Stepwise replacements in a minibinder against ClpS

The target was the bacterial ATP-dependent Clp protease adapter protein ClpS.

Target sequence: MSAMNEQDPRHQEGVAVKERPETRKPPMYQVIMHNDDYTPMEFVVGVLQVVFNKSVPVAHEIMLSVHKGGRGMCGVFPHEVAVAKMNKVHKMARANQFPLRCSVEAT

Starting binder sequence: QRFFPPNATRAELRALMDRTEERLQRALAALEAADDGGDREEAEREIRFLVRQYEAVWKRLRQ

This is the structural model for those sequences.
């Protein structure tokens, strides 16, 4: 299929011109970590390093922001990546019986 | 008590928390500046100690 003429109206020389990529960046989403009273601070630091690839100092800064401000920004990603990282945080937390939560918010 | 006396006042605990955060920032800077594995390991040990101290003081303050 699709190398052929049955997709002539949908075949892509004309459609490819009309399907020009957007010149703007894709929509970006921030992953927000929320504070709770049960997840240890060292676990939060570990998650920030493993899931979000934060350096030790940056992970500690974000952990303190979550603790003191109720929320902290973990990173900015395209939607599918942001959701995957949120899900990974939840999976790691629940495997350790911690209630840690993240959300995905439009920037 | 590893981190503070059991009869510490709230004012003493707040002061300790502030000093702990200051020490933590210095230890994180020392980690970034570390030239060799021994210096890195020492900074990392101090960071772990200070995070545990911060958490213990905070838990006591919210009681």
């Amino acid at each position: 299929m699709s190398a052929m003429n049955e997709q002539d109206p949908r075949h892509q020389e004309g459609v490819a011109v009309k399907e020009r990529p957007e010149t703007r960046k894709p929509p970006m989403y921030q992953v927000i970590m929320h504070n709770d009273d049960y997840t240890p601070m060292e676990f939060v630091v570990g998650v920030l390093q493993v899931v979000f690839n934060k350096s030790v100092p940056v992970a500690h800064e974000i952990m303190l922001s979550v603790h003191k401000g109720g929320r902290g920004m973990c990173g900015v990603f395209p939607h599918e990546v942001a959701v995957a990282k949120m899900n990974k945080v939840h999976k790691m937390a629940r495997a350790n019986q911690f209630p840690l939560r993240c959300s995905v918010e439009a920037t | 008590q590893r981190f503070f006396p059991p009869n510490a006042t709230r004012a003493e605990l707040r002061a300790l928390m502030d000093r702990t955060e200051e020490r933590l920032q210095r230890a994180l800077a020392a980690l970034e500046a570390a030239d060799d594995g021994g210096d890195r390991e020492e900074a990392e040990r101090e960071i772990r100690f200070l995070v545990r101290q911060y958490e213990a003081v905070w838990k006591r303050l919210r009681q």

All complexes were computer models, and all binding outcomes were predictions drawn from them, not measurements.

1. With L28A, L31F, Y54F and E55P, predicted association with the target deteriorated sharply. The variant could not be placed reliably. In the starting template, binder L28 and L31 had covered target V56, P57 and H60, while Y54 and E55 met target M41. Proline could not keep E55's hydrogen bond to the M41 backbone and may have bent helix 2, but no replacement was isolated.

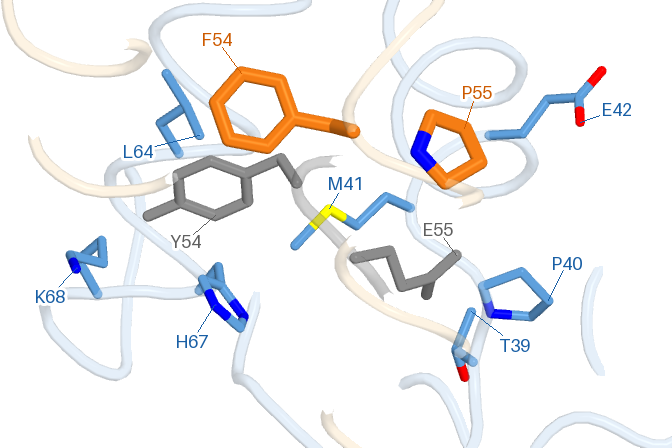
Y54F and E55P near target M41, L64 and H67, with old side chains gray, new ones orange and target residues blue. Dashes in these pictures mark polar contacts in a single prediction; the text counts only contacts that most of the models share.

2. E32F pushed predicted binding far downward. Binder E32, in helix 1, had rested against target P57, and the variant found no dependable position. A rigid ring may have fitted this spot less well than a flexible, charged side chain.

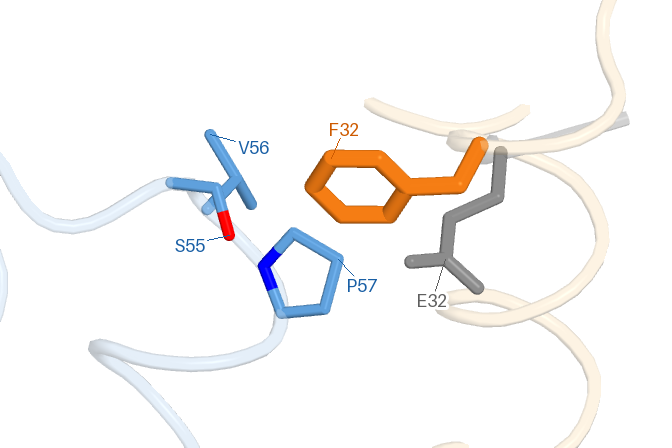
E32F laid onto the earlier pose, near target V56 and P57.

3. When it came to Y54F, predicted binding got much better. In binder helix 2, Y54 had touched target M41, L64 and H67; F54 kept the first two and exchanged H67 for K68. Binder W58 also reached target M41, and binder E21 settled against its salt-bridge partner, target K68. Losing the hydroxyl perhaps let the ring sit more comfortably among nonpolar neighbors in this design. The variant became the template.

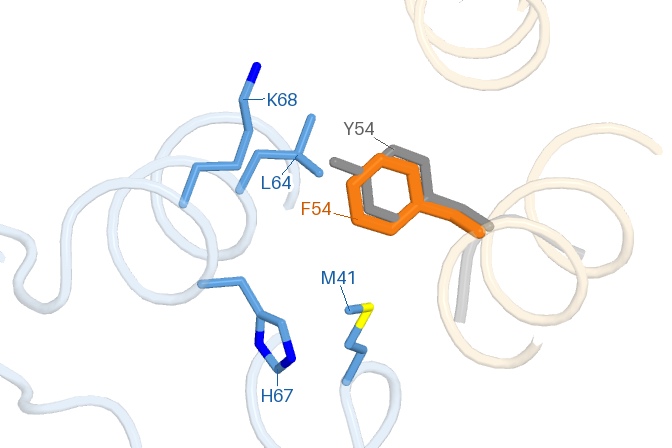
Y54F among target M41, L64, H67 and K68.

4. The predicted binding call for V51L was a large loss. Binder V51, in helix 2, had lain against target M63, and the leucine variant had no convincing placement. Since both residues are nonpolar, limited room was a plausible cause.

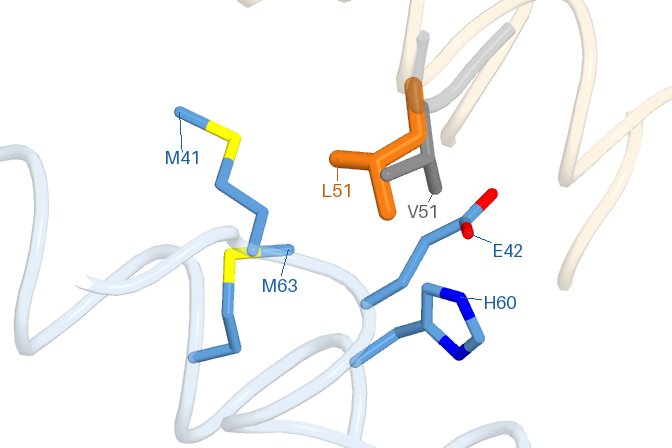
V51L near target M41, H60 and M63.

5. In the L31M and V51R variant, the modeled bond with the target was much weaker than in the template. Binder L31 had touched target V56, and V51 target M63; the new arrangement was uncertain. Arginine brought length and charge where even leucine had fared badly, again suggesting a tight site, although L31M may have contributed.

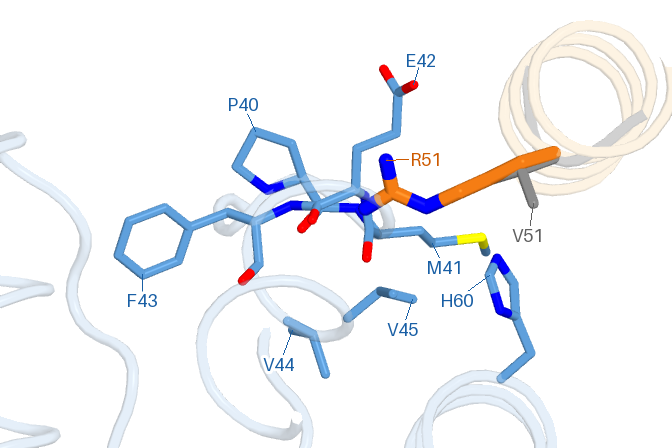
V51R laid onto the earlier pose, near target M41, E42 and H60.

6. The interaction made by the Q25R and W58Y variant gained predicted strength over the template. In binder helix 1, Q25 had only grazed target L64, whereas R25 formed a salt bridge with target E61. Binder Y58 kept tryptophan's contacts with target M41 and H67, lost K68, and hydrogen-bonded to N35 and the H67 backbone. Either set of new polar contacts could have helped, and both replacements entered the template.

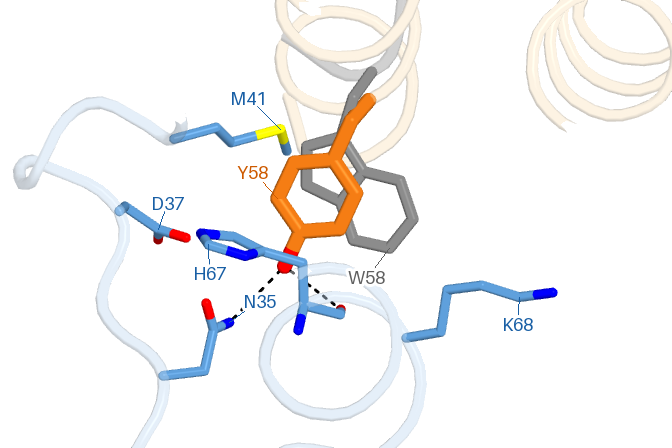
W58Y near target N35, M41, H67 and K68.

7. With E44L and E46R, predicted association deteriorated severely. Neither glutamate, both in binder helix 2, had touched the target consistently, and the variant could not be positioned with certainty. The contacts did not explain the loss; removing two negative charges and adding a positive one may have disturbed the binder itself.

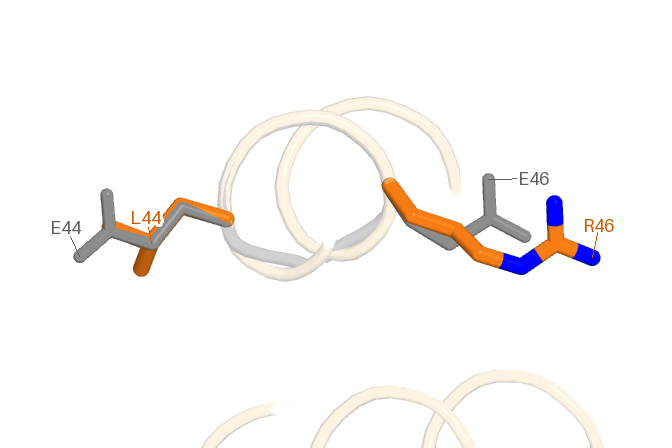
E44L and E46R laid onto the earlier pose, with no target residue close enough to draw.

8. R25K pushed predicted binding downward. Binder R25 had paired with target E61, but K25 made no lasting contact. Positive charge alone therefore seemed insufficient, and arginine's longer reach and broad guanidinium group probably suited this carboxylate better. R25 stayed.

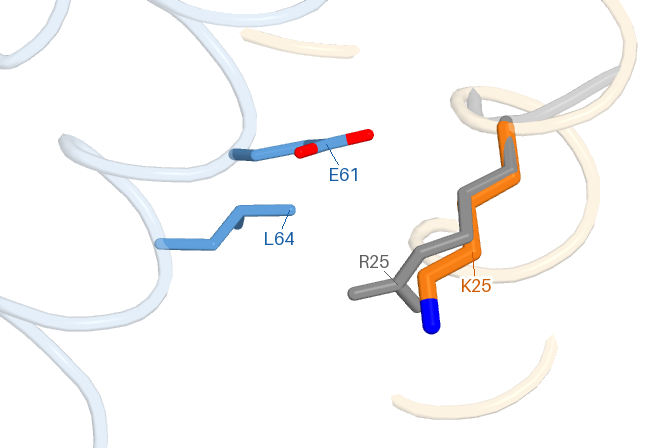
R25K near target E61 and L64.

9. When it came to E44L and F49Y, predicted binding stayed about where it was. Binder L44 brushed target V56, where glutamate had made no regular contact, and position 49 engaged the target with neither ring. Neither replacement was kept. Tolerance of E44L here pointed toward E46R, or its pairing with E44L, as the trouble in step 7.

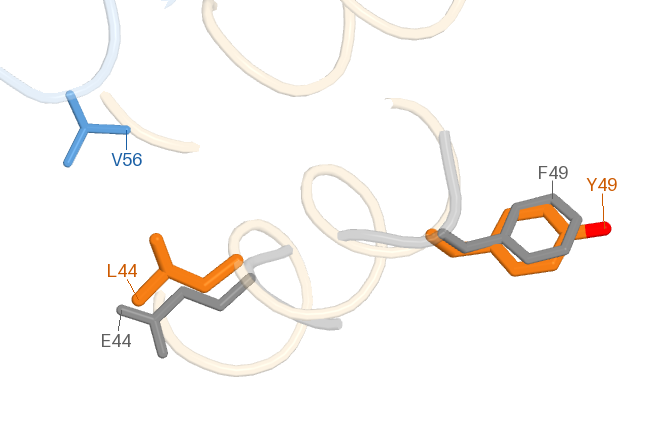
E44L and F49Y, with target V56.

10. The predicted binding call for A27V, L31Y, E44L and I47V was a gain. In binder helix 1, Y31 spanned target V56 and P57, where leucine had reached only V56. From helix 2, L44 now sat against target V56, and V47 kept isoleucine's contact with target H60. Binder position 27 stayed off the interface. Fuller coverage of the nonpolar V56 and P57 patch was a likely reason, though no single replacement could be credited. All four joined the template.

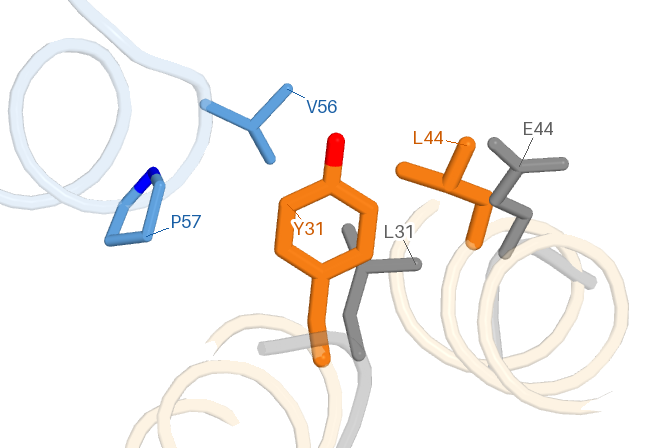
L31Y and E44L beside target V56 and P57.

11. In the R25N, R52K, F54Y and Y58L variant, the modeled bond was far weaker than in the template. No trustworthy complex emerged. Binder R25 and R52 had formed salt bridges with target E61 and E42, while F54 touched target M41 and L64, and Y58 touched M41 and H67. Asparagine removed the charge at 25 and leucine the ring at 58, so several contacts may have weakened together.

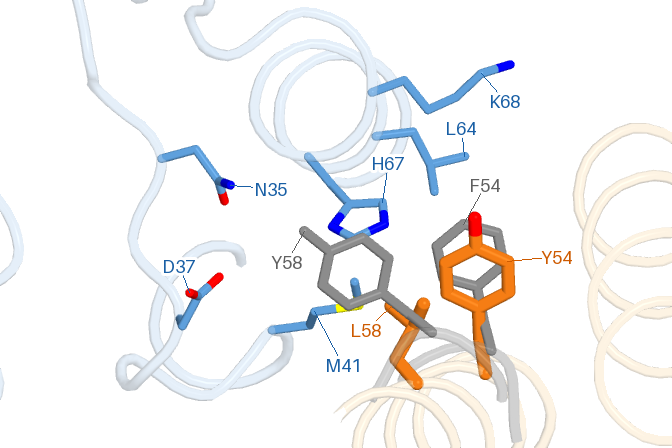
F54Y and Y58L near target M41, L64 and H67.

12. The interaction made by the L28I, F54H, Y58T and R62H variant lost much predicted strength against the template. Its placement was unresolved. Binder L28 had fitted against target V56, P57 and H60, and R62 had paired with target D37. Isoleucine changed the branching at 28, mostly neutral histidine was a poor substitute for arginine's charge, and smaller residues at 54 and 58 offered target M41 less nonpolar surface. Any of these could have mattered.

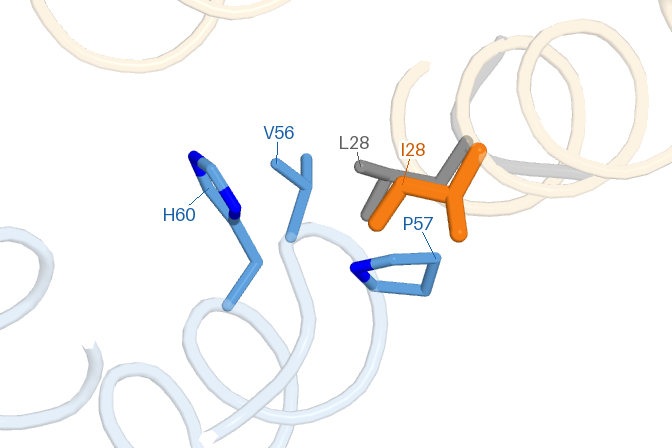
L28I laid onto the earlier pose, near target V56, P57 and H60.

13. With E21R, R25I, E55I and Y58M, predicted association deteriorated greatly. The model gave no reliable arrangement. Binder E21 had paired with target K68, which arginine would be expected to repel. Isoleucines could maintain neither R25's salt bridge to target E61 nor E55's hydrogen bond to the target M41 backbone, and Y58M removed a ring beside target H67. Their separate costs remained unknown.

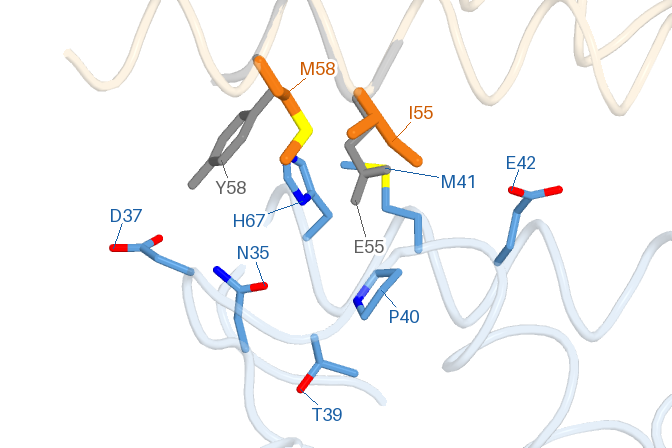
E55I and Y58M laid onto the earlier pose, near target P40, M41 and H67.

14. L24V, E32K, R52K and E55A pushed predicted binding steeply downward. The binder's position became uncertain. Binder L24 had only skimmed target L64, while E32 met target P57 and R52 paired with target E42. Alanine removed the side chain that hydrogen-bonded to the target M41 backbone. Every variant lacking E55 had fared badly, but always alongside other replacements, here including a charge reversal at the sensitive position 32.

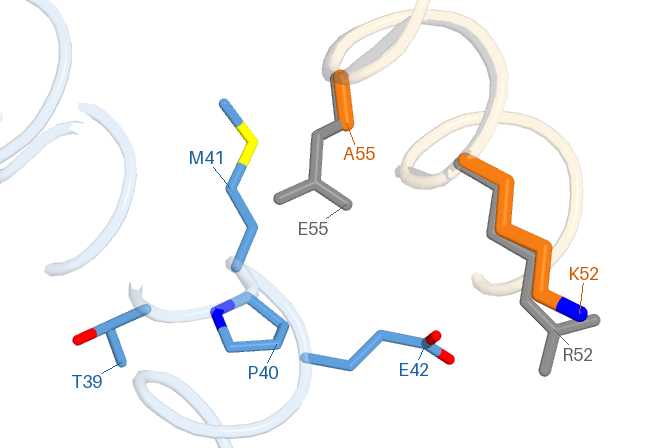
E55A and R52K laid onto the earlier pose, near target M41 and E42.

15. When it came to F54Y and Y58W, predicted binding stayed roughly level. Binder Y54 touched target M41 and L64 as phenylalanine had, while W58 kept M41 but lost H67. Binder R25 no longer lay against target E61 and came near the like-charged K68. The hydroxyl at 54 was thus tolerated here, suggesting that the gain in step 3 depended on the surrounding residues. The template was unchanged.

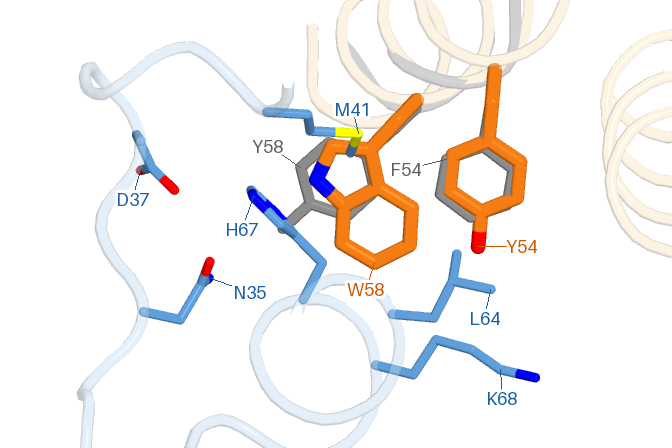
F54Y and Y58W near target M41, L64 and H67.

16. The predicted binding call for Y58W alone was essentially no change. Both rings at this binder position contacted target M41 and H67, so either appeared adequate. Together with step 8, this suggested that Q25R had supplied most of the gain in step 6. Y58 was retained.

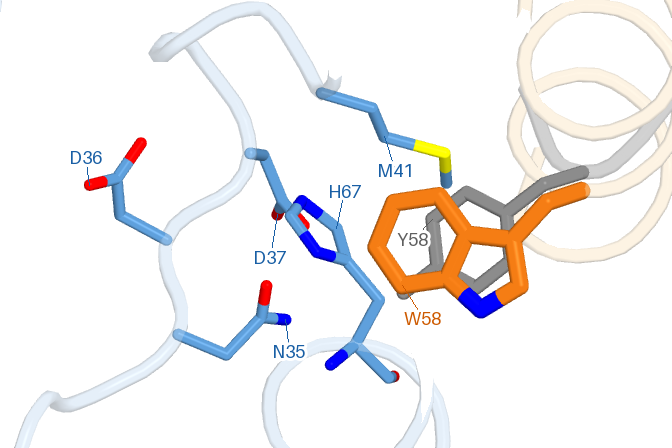
Y58W near target N35, M41 and H67.

17. In the R52S variant, the modeled bond was about as strong as in the template. Binder R52's salt bridge to target E42 disappeared and serine made no persistent contact, while binder V51 came against E42. The bridge seemed dispensable, perhaps because the new contact compensated. R52S was not adopted.

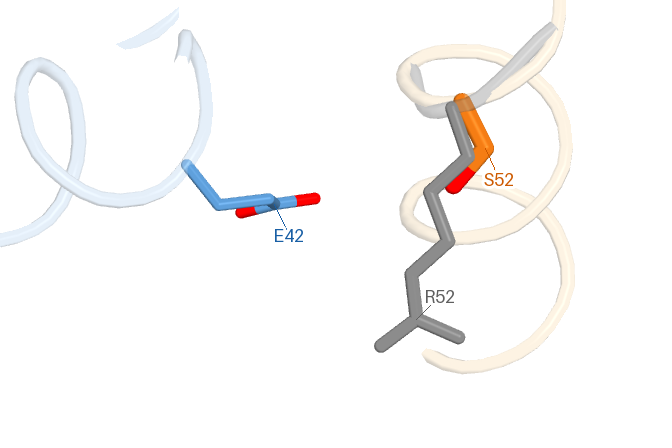
R52S near target E42.

The best design was the template from step 10, carrying Q25R, A27V, L31Y, E44L, I47V, Y54F and W58Y. It had a confidently modeled interface and was predicted to bind far better than the start.

Final binder sequence: QRFFPPNATRAELRALMDRTEERLRRVLAAYEAADDGGDREEALREVRFLVRQFEAVYKRLRQ

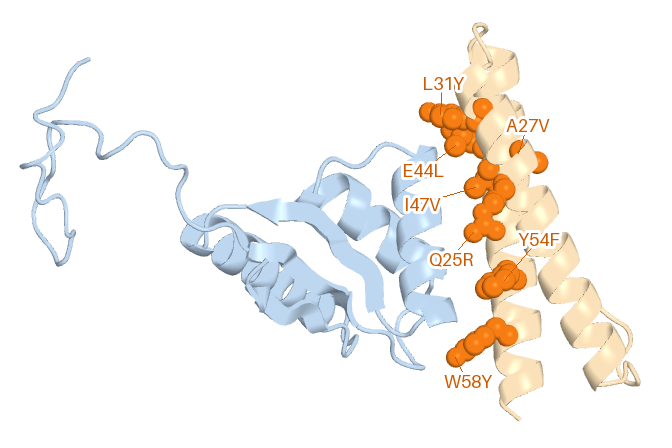
The final complex, with the target pale blue, the binder pale orange and side chains that differ from the start as orange spheres.

The predictions favored covering two largely nonpolar regions of ClpS. Target M41, L64 and H67 suited aromatic rings at binder positions 54 and 58: phenylalanine at 54, with tyrosine tolerated in the later setting, and tyrosine or tryptophan at 58. Target V56, P57 and H60 suited binder L28, Y31, L44 and V47, supported as a group. Between these regions, target M63 favored a compact valine at binder position 51.

Among polar contacts, the predictions preferred arginine at binder position 25, facing target E61. The best design also kept binder E21 against target K68, R62 against target D37, and E55 at the target M41 backbone, though none was tested alone. The salt bridge from binder R52 to target E42 appeared optional.

The predictions argued against larger side chains at binder position 51, phenylalanine at 32 and lysine at 25. More tentatively, because other replacements came with them, they disfavored E46R, losing E55, and giving up the ring at 58.